Fitting an antibody to a Leptospira middle component protein

How do you cover a greasy surface without stranding the polar groups scattered across it? That is the problem posed by this site on ABC-three component system middle component 6, from Leptospira meyeri. Its helices and strands present aliphatic and aromatic side chains among amides and charges, which give up water reluctantly unless offered another partner.

The target sequence: MIMPSKVIKPKDSLVNIGHSIIQILITESRSIDELLEILQNGSLSIDLEKLYLTLNFLFQIDLIEIEDETQKIILKQPQI

The starting binder, an antibody Fv: VH: QVQLVQSGAEVKKPGSSVKVSCKASGGTLDYYEVSWVRQAPGQGLEWMGGIFPIVGVANYAQKFQGRVTITADESTSTAYMELSSLRSEDTAVYYCARLVLPGGFAAGYLGVWGQGTLVTVSS VL: AIRMTQSPSSVSASVGDRVTITCRASQGIGRFLAWYQQKPGRAPKLLISTASNLQSGVPSRFSGGGSGRGFTLTISSLQLEDFATYYCQQVITRRWTFGQGTKVEIK

Predicted starting complex, target first:
Amino acid sequence: MIMPSKVIKPKDSLVNIGHSIIQILITESRSIDELLEILQNGSLSIDLEKLYLTLNFLFQIDLIEIEDETQKIILKQPQI
Amino acid sequence: QVQLVQSGAEVKKPGSSVKVSCKASGGTLDYYEVSWVRQAPGQGLEWMGGIFPIVGVANYAQKFQGRVTITADESTSTAYMELSSLRSEDTAVYYCARLVLPGGFAAGYLGVWGQGTLVTVSS
Amino acid sequence: AIRMTQSPSSVSASVGDRVTITCRASQGIGRFLAWYQQKPGRAPKLLISTASNLQSGVPSRFSGGGSGRGFTLTISSLQLEDFATYYCQQVITRRWTFGQGTKVEIK
């Protein structure tokens, strides 16, 4: 019998989604549609709005960038 | 339906500091970045910095680095901008603005604006 | 920092006129450009995101175009409520920068 899990606070959800995105991008750049599909298959309760908000956060802290020609999302190289 | 309500106008002396508040009404700030933008009389818009209130991560325009501090209180859905060592050229209307994500995740699309706070610096 | 330059600085026009405002970036910004409208004593209002995406509630007489370094905002048939100052903004880098503004005035 599967029991309901604890309610995840908004802060914890943002961090969990962000971590999952980084794990995906370590292996390969992805489009937004690819990220959404992978995350949803991974049992995260995520919609496009939350994905955009999380990507925006990662973009603003300089962890990801967008490749102009492909519009794929790229993990930026860690500092030094 | 989120609205941003800012603190009232202030008159300040040179060398002092000002702290402007920006409270979300009808929602929370949560995942959304809040930016501060100022406008001197008769001049254009100038981005000062922004913060992600949920994690407290702030970023500043180089021009204001060292004089501006942007903070947030997630529990009250309020962001703050403090500008120190005020000069007469800091006389401006100061706006807070919240990010919106219309069709993408690109940062800096400021879709929800506070009413503005006039800060006058005069001797 | 990415410099955003608008032209003209001002334009005098009559109701019904077609008005075109240009915004140029000092380096390529893709389509990461916003347009704002500001009336005196009011906060700016987001009109267009992603160079050409019209925001909800914005009249269809407004349109945006361009990519890379050159962008336009066009008002196909100017109305009284359109007399305002218009700003472009680049949103590709963390140092969000605005153009200096273009004032649209009654002729």

Residues marked HC or LC belong to the binder's heavy or light chain, numbered sequentially along each; unmarked residues are the target's. Every structure and every change in binding here is a computer's prediction, and none has been observed in the laboratory.

At the outset, HC Phe105 in CDR-H3 lies among Ile32, Tyr52, Leu55, Asn56, Phe59, Ile64, Ile66 and Ile73. CDR-H1 meets Pro10 and Leu53, CDR-H2 meets Phe57 and Gln60, and LC Phe32 rests on Ile66. This design is the current lead as we begin.

Would the HC A106P variant, altered in CDR-H3, bind the target less well than the current lead?

Result: No, it is predicted to bind better. The alanine only grazes Asn56, whereas the proline lies against Phe59. The backbone of HC Gly104 gains a hydrogen bond to Asn56, HC Ala107 settles against that same residue, and LC Phe32 reaches Gln71. HC Tyr31 gives up its hydrogen bonds to Pro10 and Ser13 and its contact with Leu14. Proline probably repays that cost by adding nonpolar surface and steadying the loop. We carry it forward.

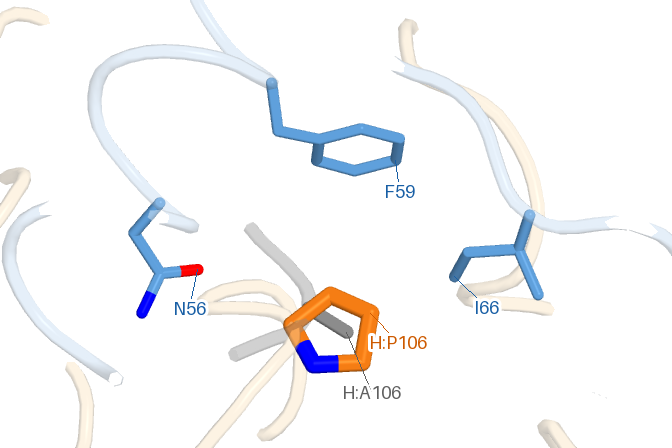
HC A106P beside Asn56, Phe59 and Ile66, with the old side chain gray, the new one orange and target residues blue, as in every close-up. Here and below, any dashes link polar atoms that lie close in one sampled model; the description keeps to bonds found in a majority of the models.

With HC G103P/LC F32L, is binding tightened or loosened?

Result: Loosened, by the look of the prediction. In the lead, HC Gly103 of CDR-H3 brushes Tyr52, and LC Phe32 of CDR-L1 covers Ile66 and Gln71. The variant cannot be placed reliably on the target, so we have no new contacts to read. Proline may forbid a backbone shape that glycine allows, but either mutation could be responsible.

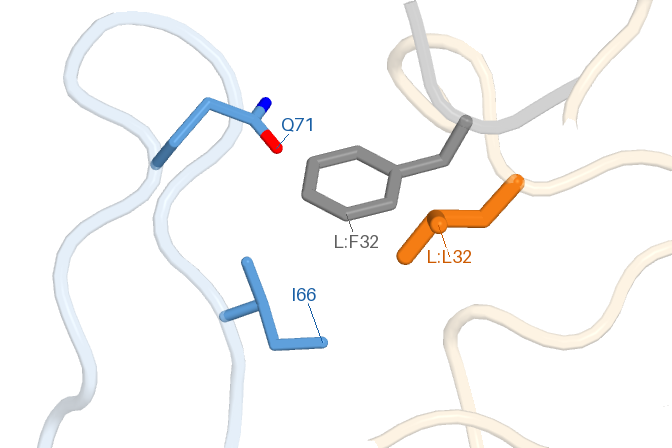
LC F32L with Ile66 and Gln71.

So if I introduce HC F105L/LC F32Y, does binding go down?

Result: Yes, predicted binding drops, and again the pose is uncertain. Leucine is hydrophobic, but it is smaller than phenylalanine and may not span the pocket from Tyr52 to Ile73. This pair alone cannot separate that effect from the hydroxyl added at LC 32.

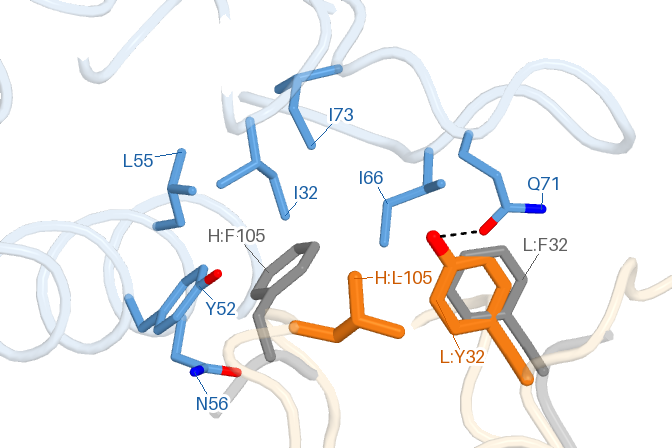
HC F105L/LC F32Y with Ile32, Tyr52, Leu55, Asn56, Ile66, Gln71 and Ile73.

How does LC F32L by itself stack up against the current lead?

Result: Behind it in predicted binding. Leucine keeps Ile66 but lets go of Gln71, and the hydrogen bond from HC Gly104 to Asn56 disappears. New contacts of HC Tyr31 with Leu14 and HC Leu101 with Tyr52 apparently do not compensate. In this setting, the ring may help keep the neighbouring loop seated.

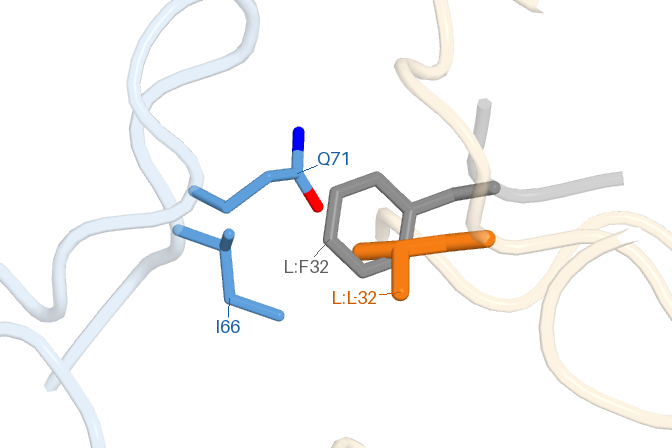
LC F32L with Ile66 and Gln71.

Would LC F32Y alone be likely to compromise the binder's hold?

Result: Unlikely; the computed hold stays about the same. Tyrosine covers Ile66 and Gln71 just as phenylalanine does, and its hydroxyl finds no new partner. The lead stays as it is, and suspicion for the HC F105L/LC F32Y loss now falls on the heavy-chain mutation.

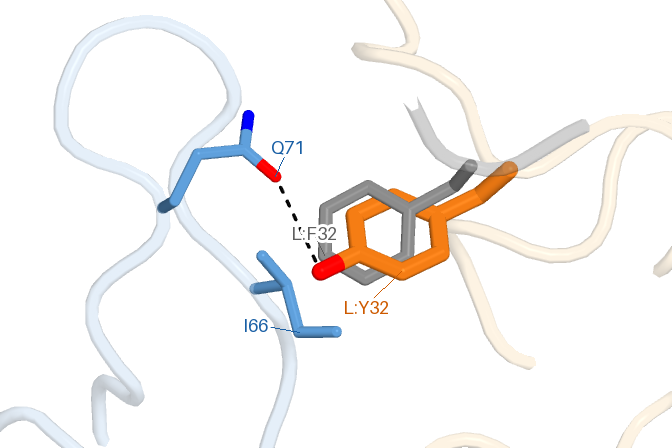
LC F32Y with Ile66 and Gln71.

Would the HC Y31D/HC F105P variant bind less well than the current lead?

Result: Yes, less well in the model. In CDR-H1, HC Asp31 trades Pro10 for a salt bridge with Lys50, while keeping Leu53. HC Pro105 retains Ile32, Tyr52 and Leu55 but loses the rest of the pocket, and the backbone hydrogen bonds from HC Gly104 and HC Ala107 to Asn56 go too. HC Leu101 picks up Tyr52 and HC Pro106 picks up Ile66. The underfilled pocket plausibly outweighs these gains, though neither mutation is tried alone.

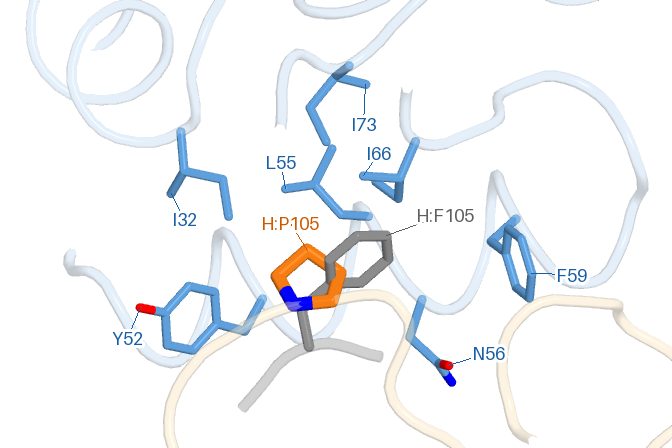
HC F105P with Ile32, Tyr52, Leu55, Asn56, Phe59, Ile66 and Ile73.

With HC V57D, in CDR-H2, is binding tightened or loosened?

Result: Loosened, the model suggests. The valine leans on Ile61 while its backbone hydrogen-bonds to Gln60. Aspartate yields no dependable pose, perhaps because a carboxylate is costly to strip of water beside an isoleucine.

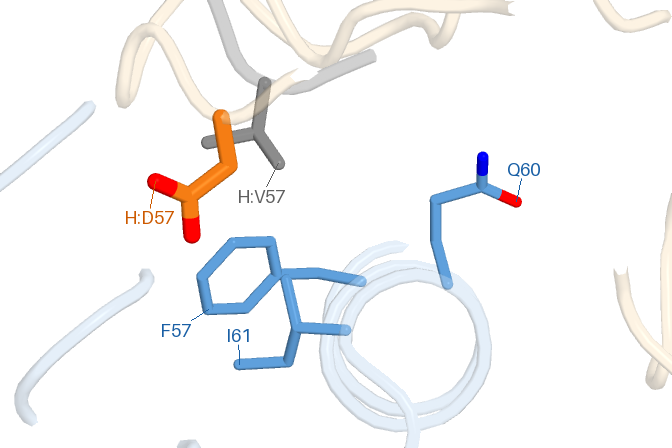
HC V57D with Phe57, Gln60 and Ile61.

If I introduce HC F105I/LC F32Y, does binding go down?

Result: Yes, predicted binding drops steeply, and no convincing complex emerges. Since the tyrosine is tolerated alone, isoleucine is the likely cause. It branches close to the backbone and lacks a broad, flat face, so greasiness alone seems insufficient for this pocket.

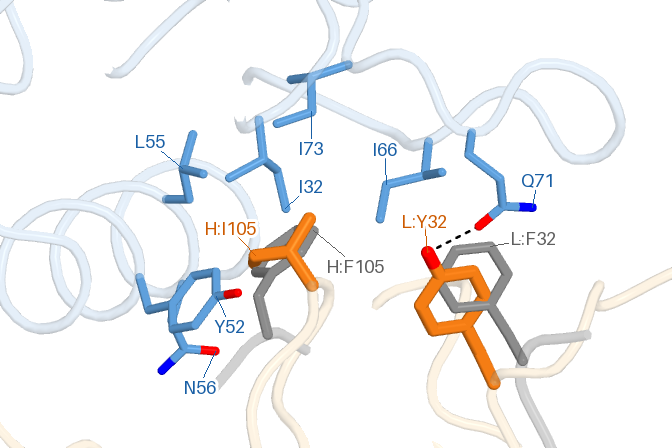
HC F105I/LC F32Y with Ile32, Tyr52, Leu55, Asn56, Ile66, Gln71 and Ile73.

How does HC V57Y/LC R94E stack up against the current lead?

Result: Far behind it in computed binding, with no trustworthy pose. In the lead, LC Arg94 of CDR-L3 lies along Phe59 and Gln60. Glutamate there could be repelled by nearby Asp62, while tyrosine could crowd the place HC Val57 occupies beside Ile61. We cannot divide the blame.

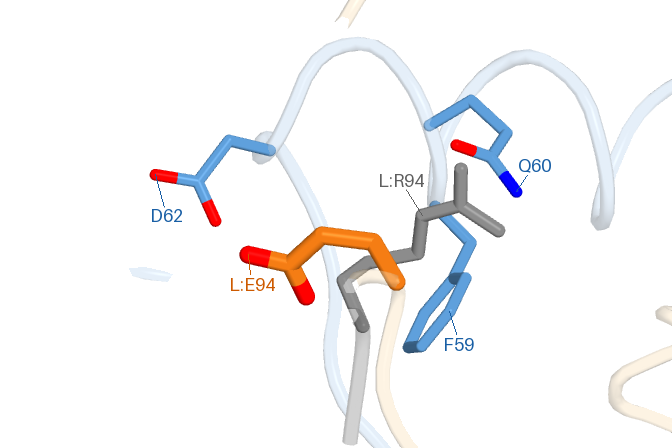
LC R94E with Phe59, Gln60 and Asp62.

Would HC E33L/HC A107P be likely to compromise the hold?

Result: Unlikely; the hold is expected to tighten. In CDR-H1, HC Leu33 touches Gln60 as the glutamate did, but brings no charge to the interface. In CDR-H3, HC Pro107 forfeits alanine's backbone hydrogen bond to Asn56, yet stays against that residue and adds Phe59. HC Pro106 also gains Ile66. Easier burial and a stiffer loop may both contribute, and both mutations join the lead.

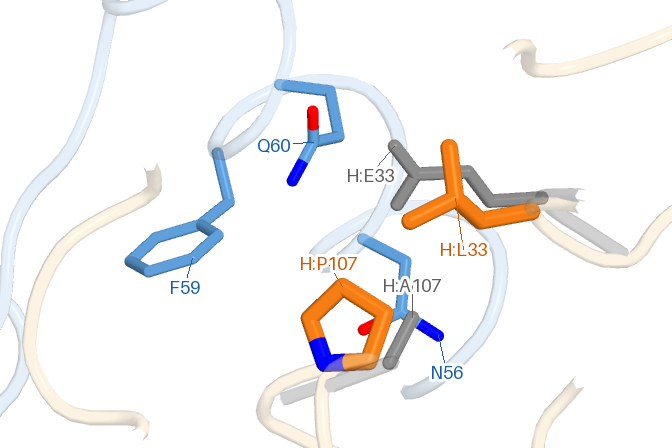
HC E33L/HC A107P with Asn56, Phe59 and Gln60.

Would the LC I92A variant, altered in CDR-L3, bind less well than the current lead?

Result: Yes, it is predicted to bind less well. Isoleucine sits against Ile66 and Asp68, whereas alanine only skims Phe59 and Ile66. A methyl group seems too short to cover this edge of the site.

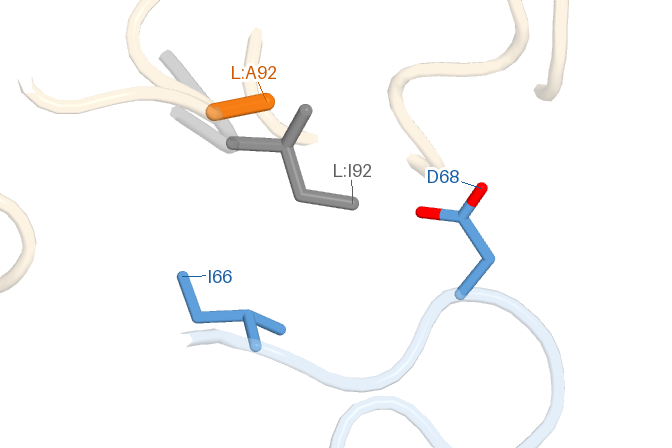
LC I92A with Ile66 and Asp68.

With HC G104K/LC V91E, is binding tightened or loosened?

Result: Loosened, according to the model. HC Lys104 loses glycine's backbone hydrogen bond to Asn56 and makes only glancing contact with Tyr52. In CDR-L3, LC Glu91 is as marginal to Phe59 as the valine was. Neither new charge finds a partner on the target; either that or the lost bond could explain the decline.

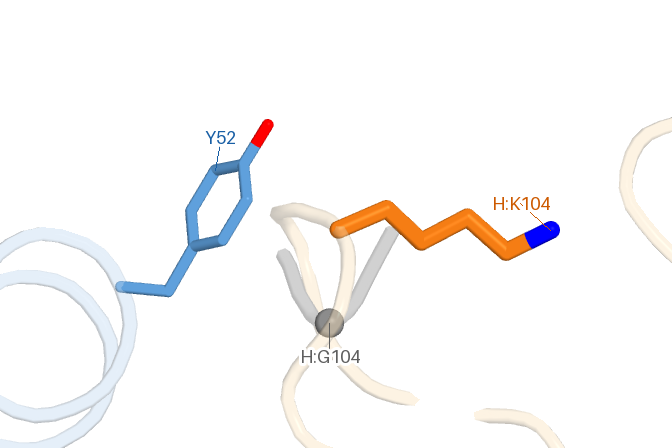
HC G104K with Tyr52.

So if I introduce HC P107Q, does binding go down?

Result: Yes, the computed binding falls. Glutamine restores a backbone hydrogen bond to Asn56 but loses Phe59. Alanine had that bond too, so proline's packing and rigidity appear to be worth more here. This supports a role for proline in the earlier paired gain, leaving the share of HC Leu33 unknown.

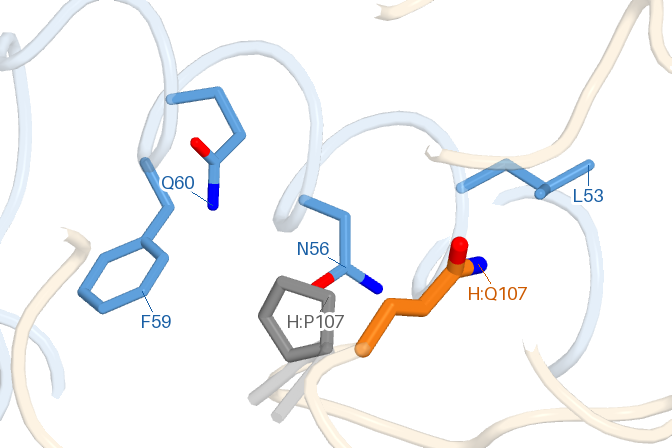
HC P107Q with Leu53, Asn56, Phe59 and Gln60.

How does HC F52M, in CDR-H2, stack up against the current lead?

Result: Ahead of it in predicted binding. Both side chains lie against Asn56 and Phe57, so the contacts do not explain the gain. Flexible methionine may simply fit the helix surface more comfortably. It enters the lead.

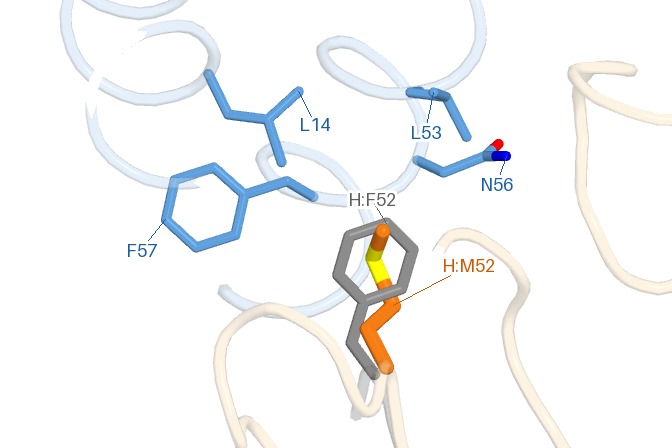
HC F52M with Leu14, Leu53, Asn56 and Phe57.

Would LC F32L be likely to compromise the hold of this updated lead?

Result: Unlikely; the modelled hold stays about the same. Leucine again keeps Ile66 and loses Gln71, while HC Phe105 slips from Ile32 and LC Ile92 from Ile66. This time no hydrogen bond to Asn56 is lost, perhaps because the loop is now stiffer. The cost of a mutation can depend on its surroundings. The lead keeps its phenylalanine.

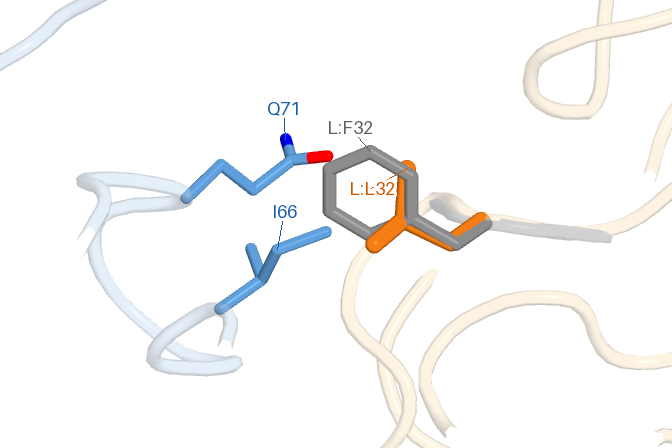
LC F32L with Ile66 and Gln71.

Would the HC G50N/LC F32L variant bind less well than the current lead?

Result: No, it is predicted to bind better. In CDR-H2, HC Gly50 has no lasting contact with the target, but asparagine hydrogen-bonds to Gln60. LC Leu32 now reaches both Ile66 and Gln71. HC Val57 regains its backbone hydrogen bond to Gln60 and rests against it, and HC Tyr31 recovers Leu14. Meanwhile HC Pro106 leaves Phe59, and LC Arg94 loses a hydrogen bond to the Gln60 backbone. Because leucine alone is neutral in this background, the new amide pairing is the likelier source of the gain, although asparagine is not tried alone. Both mutations are kept.

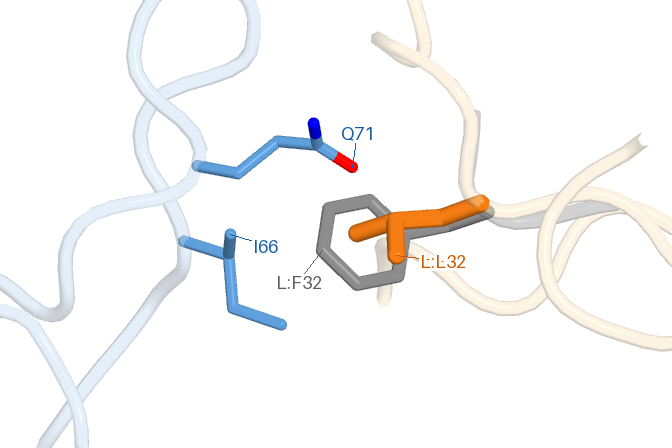
LC F32L with Ile66 and Gln71.

That variant is the best design overall, carrying HC E33L/G50N/F52M/A106P/A107P and LC F32L. It is predicted to bind far better than the starting antibody, and its interface is modelled with confidence.

Its sequence: VH: QVQLVQSGAEVKKPGSSVKVSCKASGGTLDYYLVSWVRQAPGQGLEWMGNIMPIVGVANYAQKFQGRVTITADESTSTAYMELSSLRSEDTAVYYCARLVLPGGFPPGYLGVWGQGTLVTVSS VL: AIRMTQSPSSVSASVGDRVTITCRASQGIGRLLAWYQQKPGRAPKLLISTASNLQSGVPSRFSGGGSGRGFTLTISSLQLEDFATYYCQQVITRRWTFGQGTKVEIK

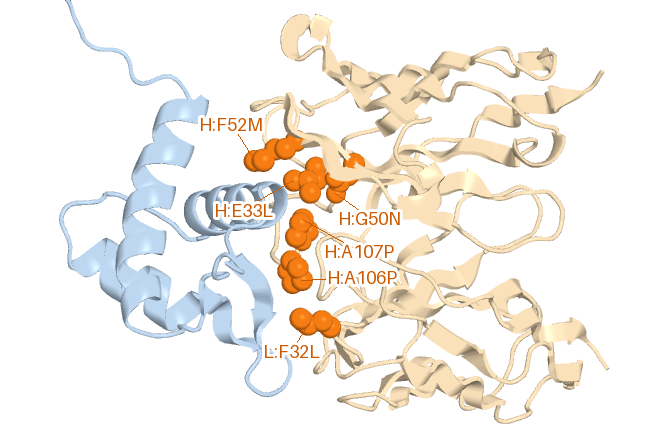
The whole final complex, with the target pale blue, the binder pale orange and side chains that differ from the start shown as orange spheres.

So what does this target want? The predictions favor phenylalanine at HC 105, filling the pocket between Ile32, Tyr52, Phe59 and Ile73. Around it they favor glycine at HC 104, hydrogen-bonded to Asn56, and prolines at HC 106 and 107 against Ile66 and Phe59. At Gln60 they favor neutral partners: asparagines at HC 50 and 59 and the backbone of HC Val57, with HC Leu33 alongside.

Toward the edges, the predictions favor methionine at HC 52 against Phe57, isoleucine over alanine at LC 92, and a sizeable hydrophobic side chain at LC 32, where leucine's suitability depends on context. The best design also keeps LC Arg94, salt-bridged to Asp62. The changes to avoid, on this computed evidence, are shrinking HC 105, placing unpartnered charges beside nonpolar surface, and giving up the packing of HC Pro107 merely to regain a hydrogen bond.